The target is a type II toxin-antitoxin system RelE/ParE family toxin from Thalassobaculum sp.

Target sequence: MNGRAYKVVENTEVLSDYVAIAGHITRWTGDLALADRTVDAIRDFIKSLGTLPHREVPRDDLHPALRLIPFGKRTVIAYEIDEDGGVVTVLRVFYGGQDYEAVVR

Starting nanobody, numbered sequentially along the chain, as is the target: EVQLVESGGGVVQPGGSLRLSCVASRISFRLFVVAWYRQTPGNQRDWLATIISESIIKYADSVKGRFTVSRDNAKNTVYLQMNSLRPEDTALYYCRDMIRGYWGQGTLVTVSS

Backbone model:
């Protein structure tokens, strides 16, 4: 590990993922503040990928650059690492916990 | 209990096409990240493709240009369109939900004259 800091960028679909997640939480709980805090926590975790992008073991059964990392009980983040460019690109954010019922369109 | 269910396999001549489908056994189980694999007797399962979204799809070099993955979110269904089929594409084809790791039982594709 060379201690390199990576630039973290988010694919345009990630914005839609955040909107869907906030909408889901608001619909199920009626709590807008909880929805905001939940999305903020996810965004803070994503920023941390700039310093520790390799915390997940690569999956042999996925494309070599692709990573899926859980955050808490309800969130999975799909991202890829460009080692030469020093960039972590977040592709999607999935929310729904163990059941993954109709959270993101 | 959630299972994935593949369908659309069959016998086709070389150069032909088939479309495989992948659904979850429970309608409430959303398919988000789905990968396709195939397996021949005596060999490990080979990864073919992964769909992350309608615009983000990764392919193995061996099938790039011939196979296309797509999804229909309204039907919660993922498809594998296989064109220009060759005898070496004969295999048992599986889909897998990559979030939870669930496998299907497979659908057989036979390419022969």
């Amino acid at each position: 590990m060379n201690g390199r800091a990576y630039k973290v960028v988010e694919n345009t679909e990630v914005l839609s993922d955040y909107v869907a997640i906030a909408g889901h939480i608001t619909r199920w709980t009626g709590d807008l503040a909880l929805a905001d805090r939940t999305v903020d926590a996810i965004r803070d975790f994503i920023k941390s990928l700039g310093t520790l992008p390799h915390r997940e073991v690569p999956r042999d059964d996925l494309h070599p650059a692709l990573r899926l990392i859980p955050f808490g009980k309800r969130t999975v983040i799909a991202y890829e690492i460009d080692e030469d460019g020093g960039v972590v690109t977040v592709l999607r954010v999935f929310y729904g916990g163990q059941d993954y019922e109709a959270v993101v369109r | 209990e959630v299972q994935l269910v593949e369908s659309g396999g069959g016998v086709v001549q070389p150069g032909g096409s088939l479309r495989l489908s992948c659904v979850a056994s429970r309608i409430s189980f959303r398919l988000f990240v789905v990968a396709w694999y195939r397996q021949t007797p005596g060999n490990q399962r080979d990864w073919l493709a992964t769909i992350i979204s309608e615009s983000i799809i990764k392919y193995a070099d061996s099938v790039k240009g011939r196979f296309t993955v797509s999804r229909d979110n309204a039907k919660n269904t993922v498809y594998l369109q296989m064109n220009s089929l060759r005898p070496e594409d004969t295999a048992l084809y599986y889909c897998r939900d990559m979030i939870r790791g669930y496998w299907g039982q497979g659908t057989l594709v036979t390419v022969s004259s």

All structures and binding outcomes here come from computational prediction, not from measurement.

The first candidate is F29S/I56S. In the starting nanobody, which serves as the parent, F29 in CDR1 has no steady target contact, while I56 in CDR2 packs against target L91. For binding, the pair is predicted to be harmful. S29 only grazes target E101, and S56 only grazes N11 and L91. Although binder I52 now reaches L91, serine is probably too small and polar to replace the isoleucine there.

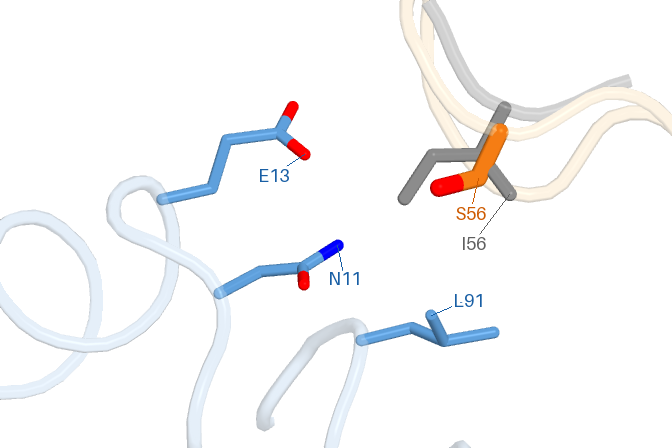
I56S near target N11, E13 and L91, with the old side chain gray, the new one orange and target residues blue. Throughout, dashed lines are the polar contacts of just the one model drawn; the text follows the consensus of the predictions, so the two can differ.

R30K/R96S changes a CDR1 arginine that brushes target V104 and a CDR3 arginine with no steady contact. By the model's reckoning, this variant binds about as well as the parent, which is retained. K30 makes no lasting contact, S96 hydrogen-bonds to target R59, and binder W47 meets target P64. Neither arginine seems essential.

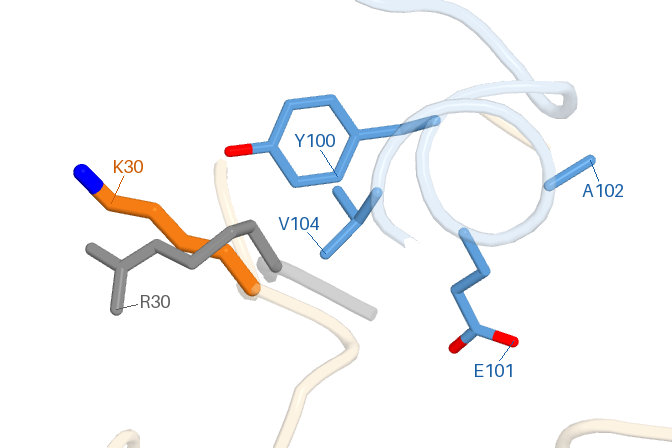
R30K near target Y100, E101, A102 and V104.

M98Y/R100T alters CDR3, where M98 rests against target L62 and R100 hydrogen-bonds to the backbone of target Q98. Following these substitutions, the complex shows severely impaired predicted binding. No reliable pose emerges. A rigid ring may not fit where methionine does, and threonine lacks arginine's reach, but the effects cannot be separated.

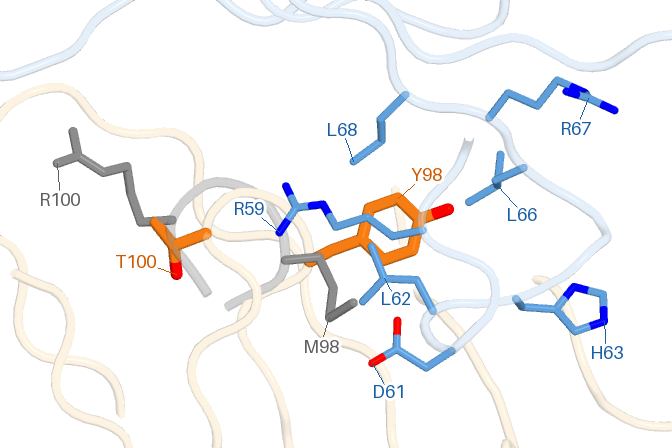
M98Y/R100T with target R59, D61, L62, H63 and L68.

S55T/M98T replaces a CDR2 serine that hydrogen-bonds to target E13, along with the methionine on target L62. Predicted binding goes down sharply. T98 keeps L62 and gains a backbone hydrogen bond with target R59, and binder I52 picks up L91, but T55 scarcely reaches E13. The lost bond to E13 is the likelier cause: threonine also has a hydroxyl, but its extra methyl group may misalign it.

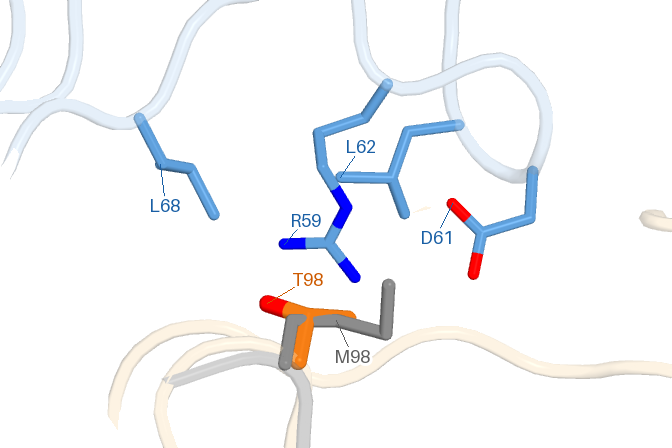
M98T near target R59, D61, L62 and L68.

R30H/I56F revisits the arginine at the edge of target V104 and the isoleucine on target L91. For binding, the combination is predicted to be very harmful. The model cannot place the nanobody with confidence. Since R30 contributes little contact, the more plausible explanation is that phenylalanine is too bulky beside L91.

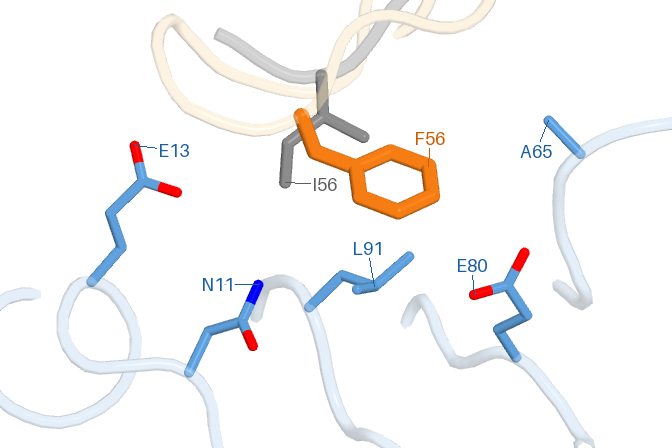
I56F near target N11, E13, E80 and L91.

In F32Y/K58L, the original CDR1 phenylalanine packs against target F94, Y100 and V104, and the CDR2 lysine lies against target H63 while forming a salt bridge with E80. By the model's reckoning, the variant is a far weaker binder than the parent. Its pose is unresolved. Leucine cannot pair with the negative charge of E80, and tyrosine brings a hydroxyl to a hydrophobic patch, so either could be responsible.

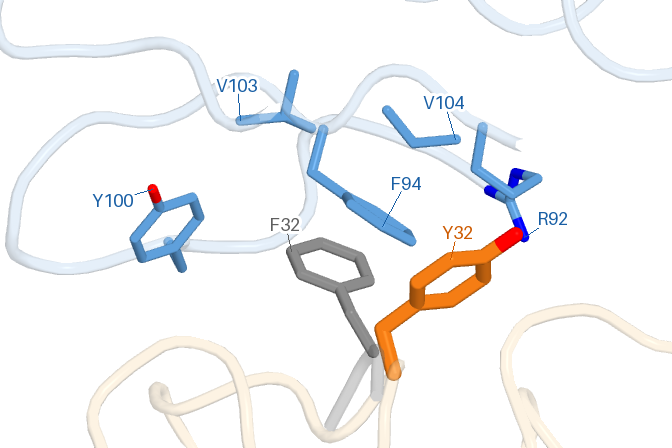
F32Y, laid onto the parent's pose, near target F94, Y100 and V104.

I99L/R100Y changes the CDR3 isoleucine touching target V76, F94 and Y100, and the arginine bonded to the target's Q98 backbone. Following these substitutions, predicted binding is impaired. L99 keeps V76 and F94 but loses target Y100, while the new binder tyrosine merely skims target G96, G97 and Q98. Binder W47 gains target D61, which apparently does not offset the lost packing and hydrogen bond.

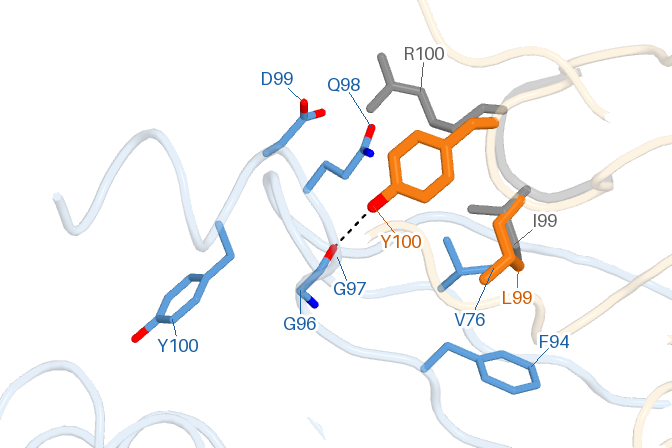
I99L/R100Y with target V76, F94, G97, Q98 and Y100.

F29I/F32Y pairs a change at noncontacting F29 with another at the ring on target F94, Y100 and V104. Predicted binding stays about where it was, and the parent is kept. The pose shifts: I29 makes no steady contact, Y32 only grazes F94, and binder L31 settles against target Q98. The broad packing of F32 thus seems dispensable, which points toward K58L as the trouble in F32Y/K58L.

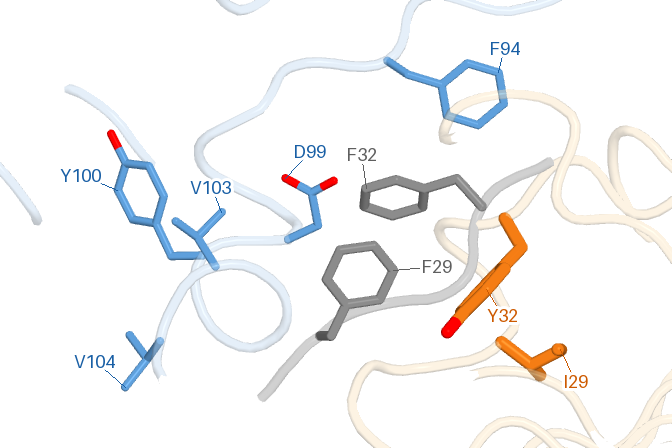
F29I/F32Y with target F94, D99, Y100 and V104.

I56L/I99L swaps two isoleucines for their isomer, one on target L91 and the other on target V76, F94 and Y100. For binding, this is predicted to be largely inconsequential, so the parent stands. L56 holds L91, and L99 holds V76 and F94. In the binder framework, Y37 hydrogen-bonds to the target's L62 backbone, and W47 bonds to H63 and packs against P64. Similar size and hydrophobicity seem sufficient at both sites, suggesting that R100Y caused the decline in I99L/R100Y.

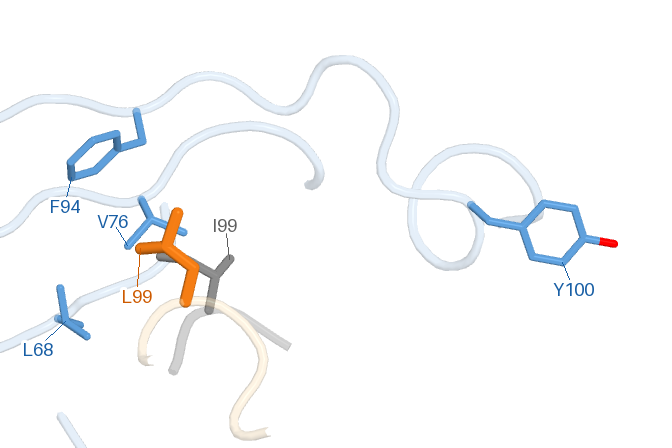
I99L near target L68, V76, F94 and Y100.

I52R/S55Y alters CDR2, where I52 packs against target L66 and R92 and makes a backbone hydrogen bond with R92, and S55 bonds to target E13. By the model's reckoning, the variant binds far more weakly than the parent. No dependable pose is found. Arginine would put a positive charge beside target R92, and tyrosine is probably too long to reproduce serine's bond.

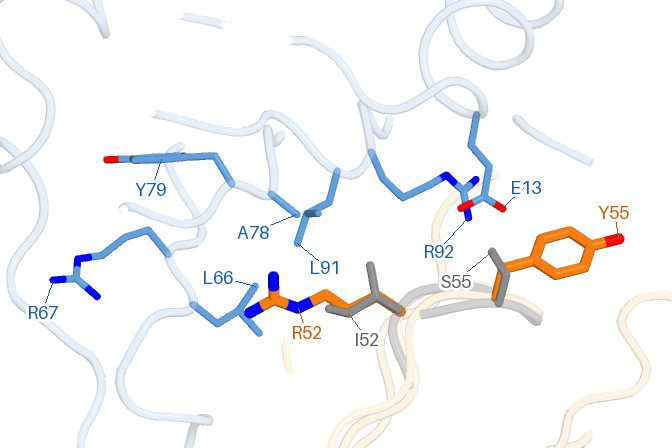
I52R/S55Y, laid onto the parent's pose, with target E13, L66, L91 and R92.

F29L/S53A changes noncontacting F29 and a CDR2 serine that hydrogen-bonds to target E13 and lies against R92. Following these substitutions, the complex shows greatly impaired predicted binding. L29 stays clear of the target, and A53 only brushes target R92 and F94. The pose shifts, bringing binder T50 to target H63 and binder W47 to P64. Alanine has no hydroxyl to offer E13, the likely reason for the loss.

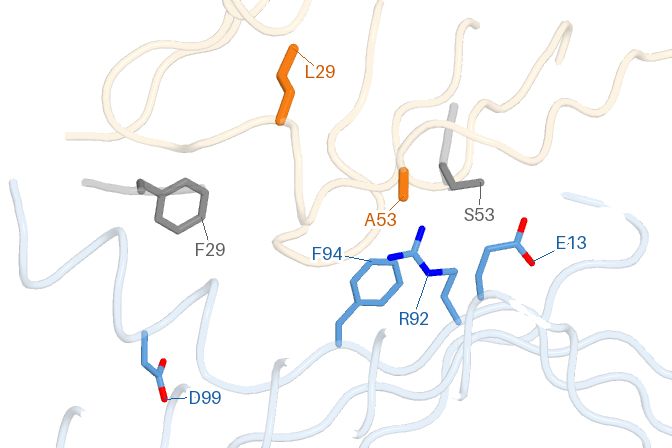
F29L/S53A with target E13, R92, F94 and D99.

F32Y/I52T replaces the ring on target F94, Y100 and V104 and the isoleucine on target L66 and R92. Predicted binding falls steeply, and the model settles on no trustworthy pose. Because F32Y is tolerated alongside F29I, suspicion falls on T52, which is smaller and more polar than isoleucine and may cover L66 poorly.

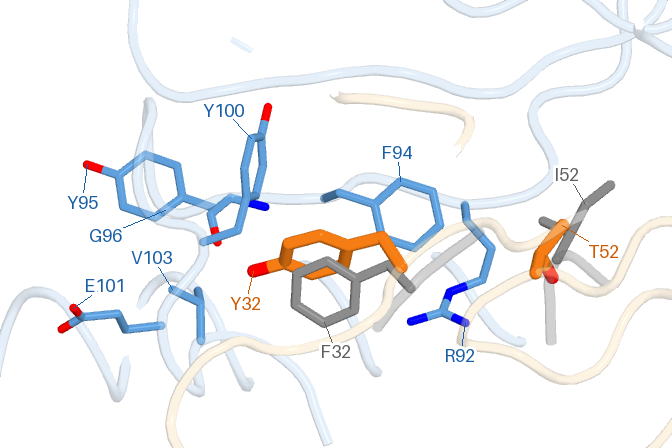
F32Y/I52T, laid onto the parent's pose, with target R92, F94, Y100 and V103.

K58S/I99W changes the lysine paired with target E80 and the isoleucine on target V76, F94 and Y100. For binding, the pair is predicted to be highly damaging. The pose cannot be established. Serine forfeits the salt bridge, and tryptophan may overfill a site that accepts leucine, so either might suffice.

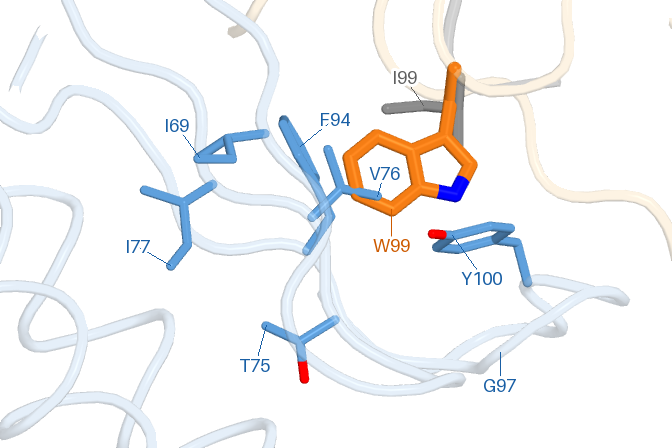
I99W, laid onto the parent's pose, near target V76, F94, G97 and Y100.

I52R/I56Y replaces both CDR2 isoleucines, which cover target L66, R92 and L91. By the model's reckoning, this is a much weaker binder than the parent. No convincing pose results, as with the earlier candidates carrying arginine at 52 or an aromatic ring at 56. Both positions appear to prefer moderately sized aliphatic side chains.

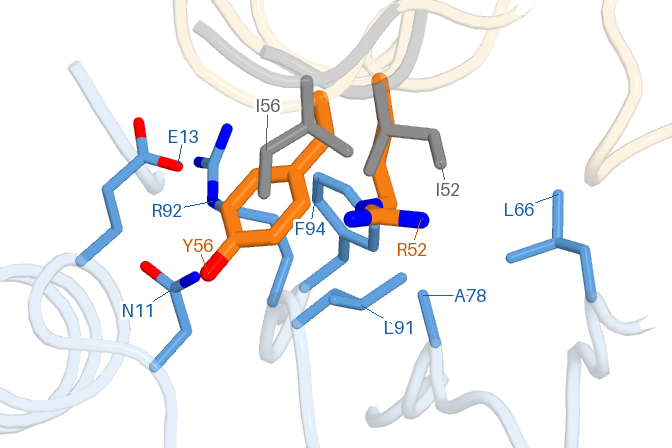
I52R/I56Y, laid onto the parent's pose, with target E13, L66, L91 and R92.

F32M/V33L changes neighbors in CDR1 that both touch target F94, with F32 also reaching target Y100 and V104. Following these substitutions, the complex shows improved predicted binding, and the candidate becomes the parent. M32 keeps only F94, L33 spans target F94 and L68, and binder I52 gains target L91. The longer leucine plausibly fills hydrophobic space that valine leaves empty, although neither substitution is tested alone.

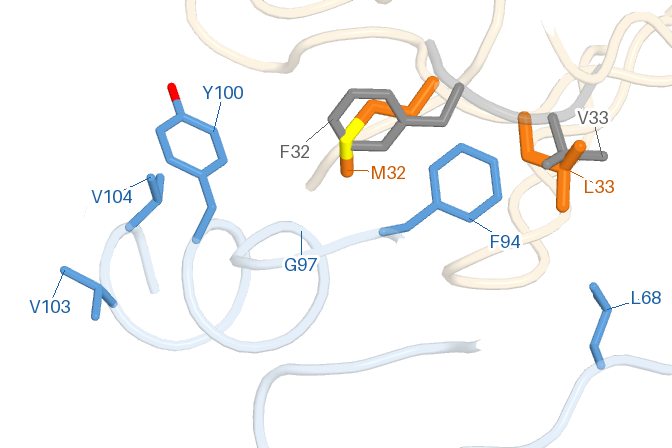
F32M/V33L with target L68, F94, Y100 and V104.

M32Q/M98N, built on this new parent, replaces the methionines resting on target F94 and L62. Predicted binding goes up, and both substitutions are carried forward. Q32 still packs against F94, whereas N98 only skims target L62, H63 and L68. As the pose shifts, binder Y37 packs against target L62 and moves its hydrogen bond from the D61 backbone to that of L62. Binder W47 trades target H63 for P64, and binder K58 also leaves H63. A smaller residue at 98 may let the framework approach L62, but threonine there accompanies a large loss in S55T/M98T, so the contacts do not fully explain the gain.

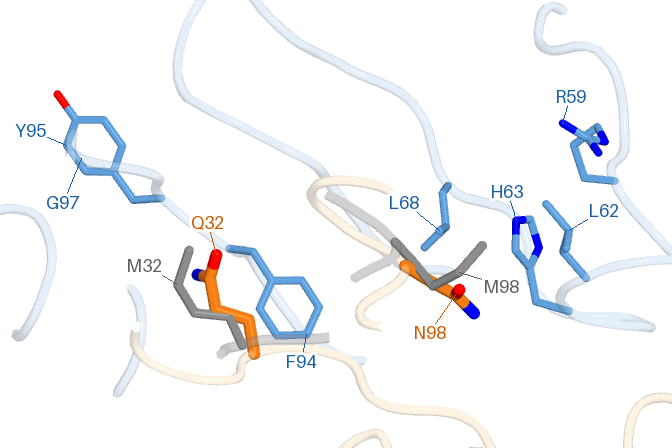
M32Q/M98N with target L62, H63, L68 and F94.

The best design carries F32Q/V33L/M98N relative to the start. It has a confidently modelled interface and is predicted to bind far better than the starting nanobody.

Its sequence is: EVQLVESGGGVVQPGGSLRLSCVASRISFRLQLVAWYRQTPGNQRDWLATIISESIIKYADSVKGRFTVSRDNAKNTVYLQMNSLRPEDTALYYCRDNIRGYWGQGTLVTVSS

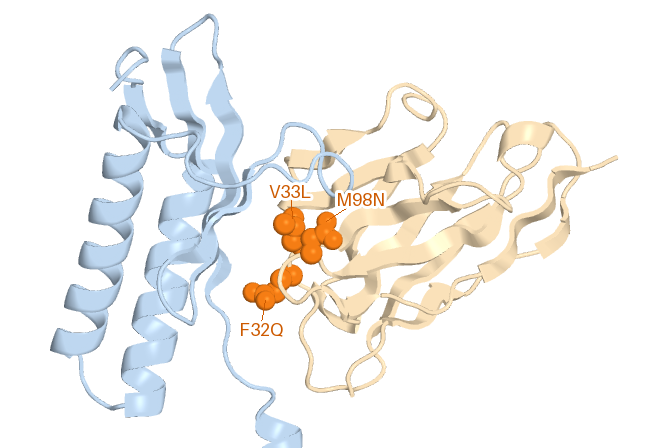
The whole final complex, with the target pale blue, the binder pale orange and side chains that differ from the start as orange spheres.

Against this target, the predictions favor a binder that covers the hydrophobic faces of its strands with moderately sized aliphatic side chains. These are leucine at binder position 33 for target L68 and F94, isoleucine at 52 for L66, L91 and R92, and isoleucine or leucine at 56 for L91 and at 99 for V76 and F94. They also favor specific polar partners: serines at 53 and 55 for target E13, and lysine at 58 for E80. In the best design, binder Y37, R96 and W103 gather around target L62, and W47 rests on P64. Position 32 needs no aromatic ring, since glutamine can lie against F94, and position 98 accepts asparagine. Arginine at 100 seems worth keeping, though its bond to target Q98 is not among the best design's steady contacts.

Because every candidate carries paired substitutions, the warnings are inferences. The predictions disfavor large aromatics at 55, 56, 98 and 99, charged or polar residues at 52, serine at 56, and changes that remove the hydrogen bonds to E13 or the salt bridge to E80.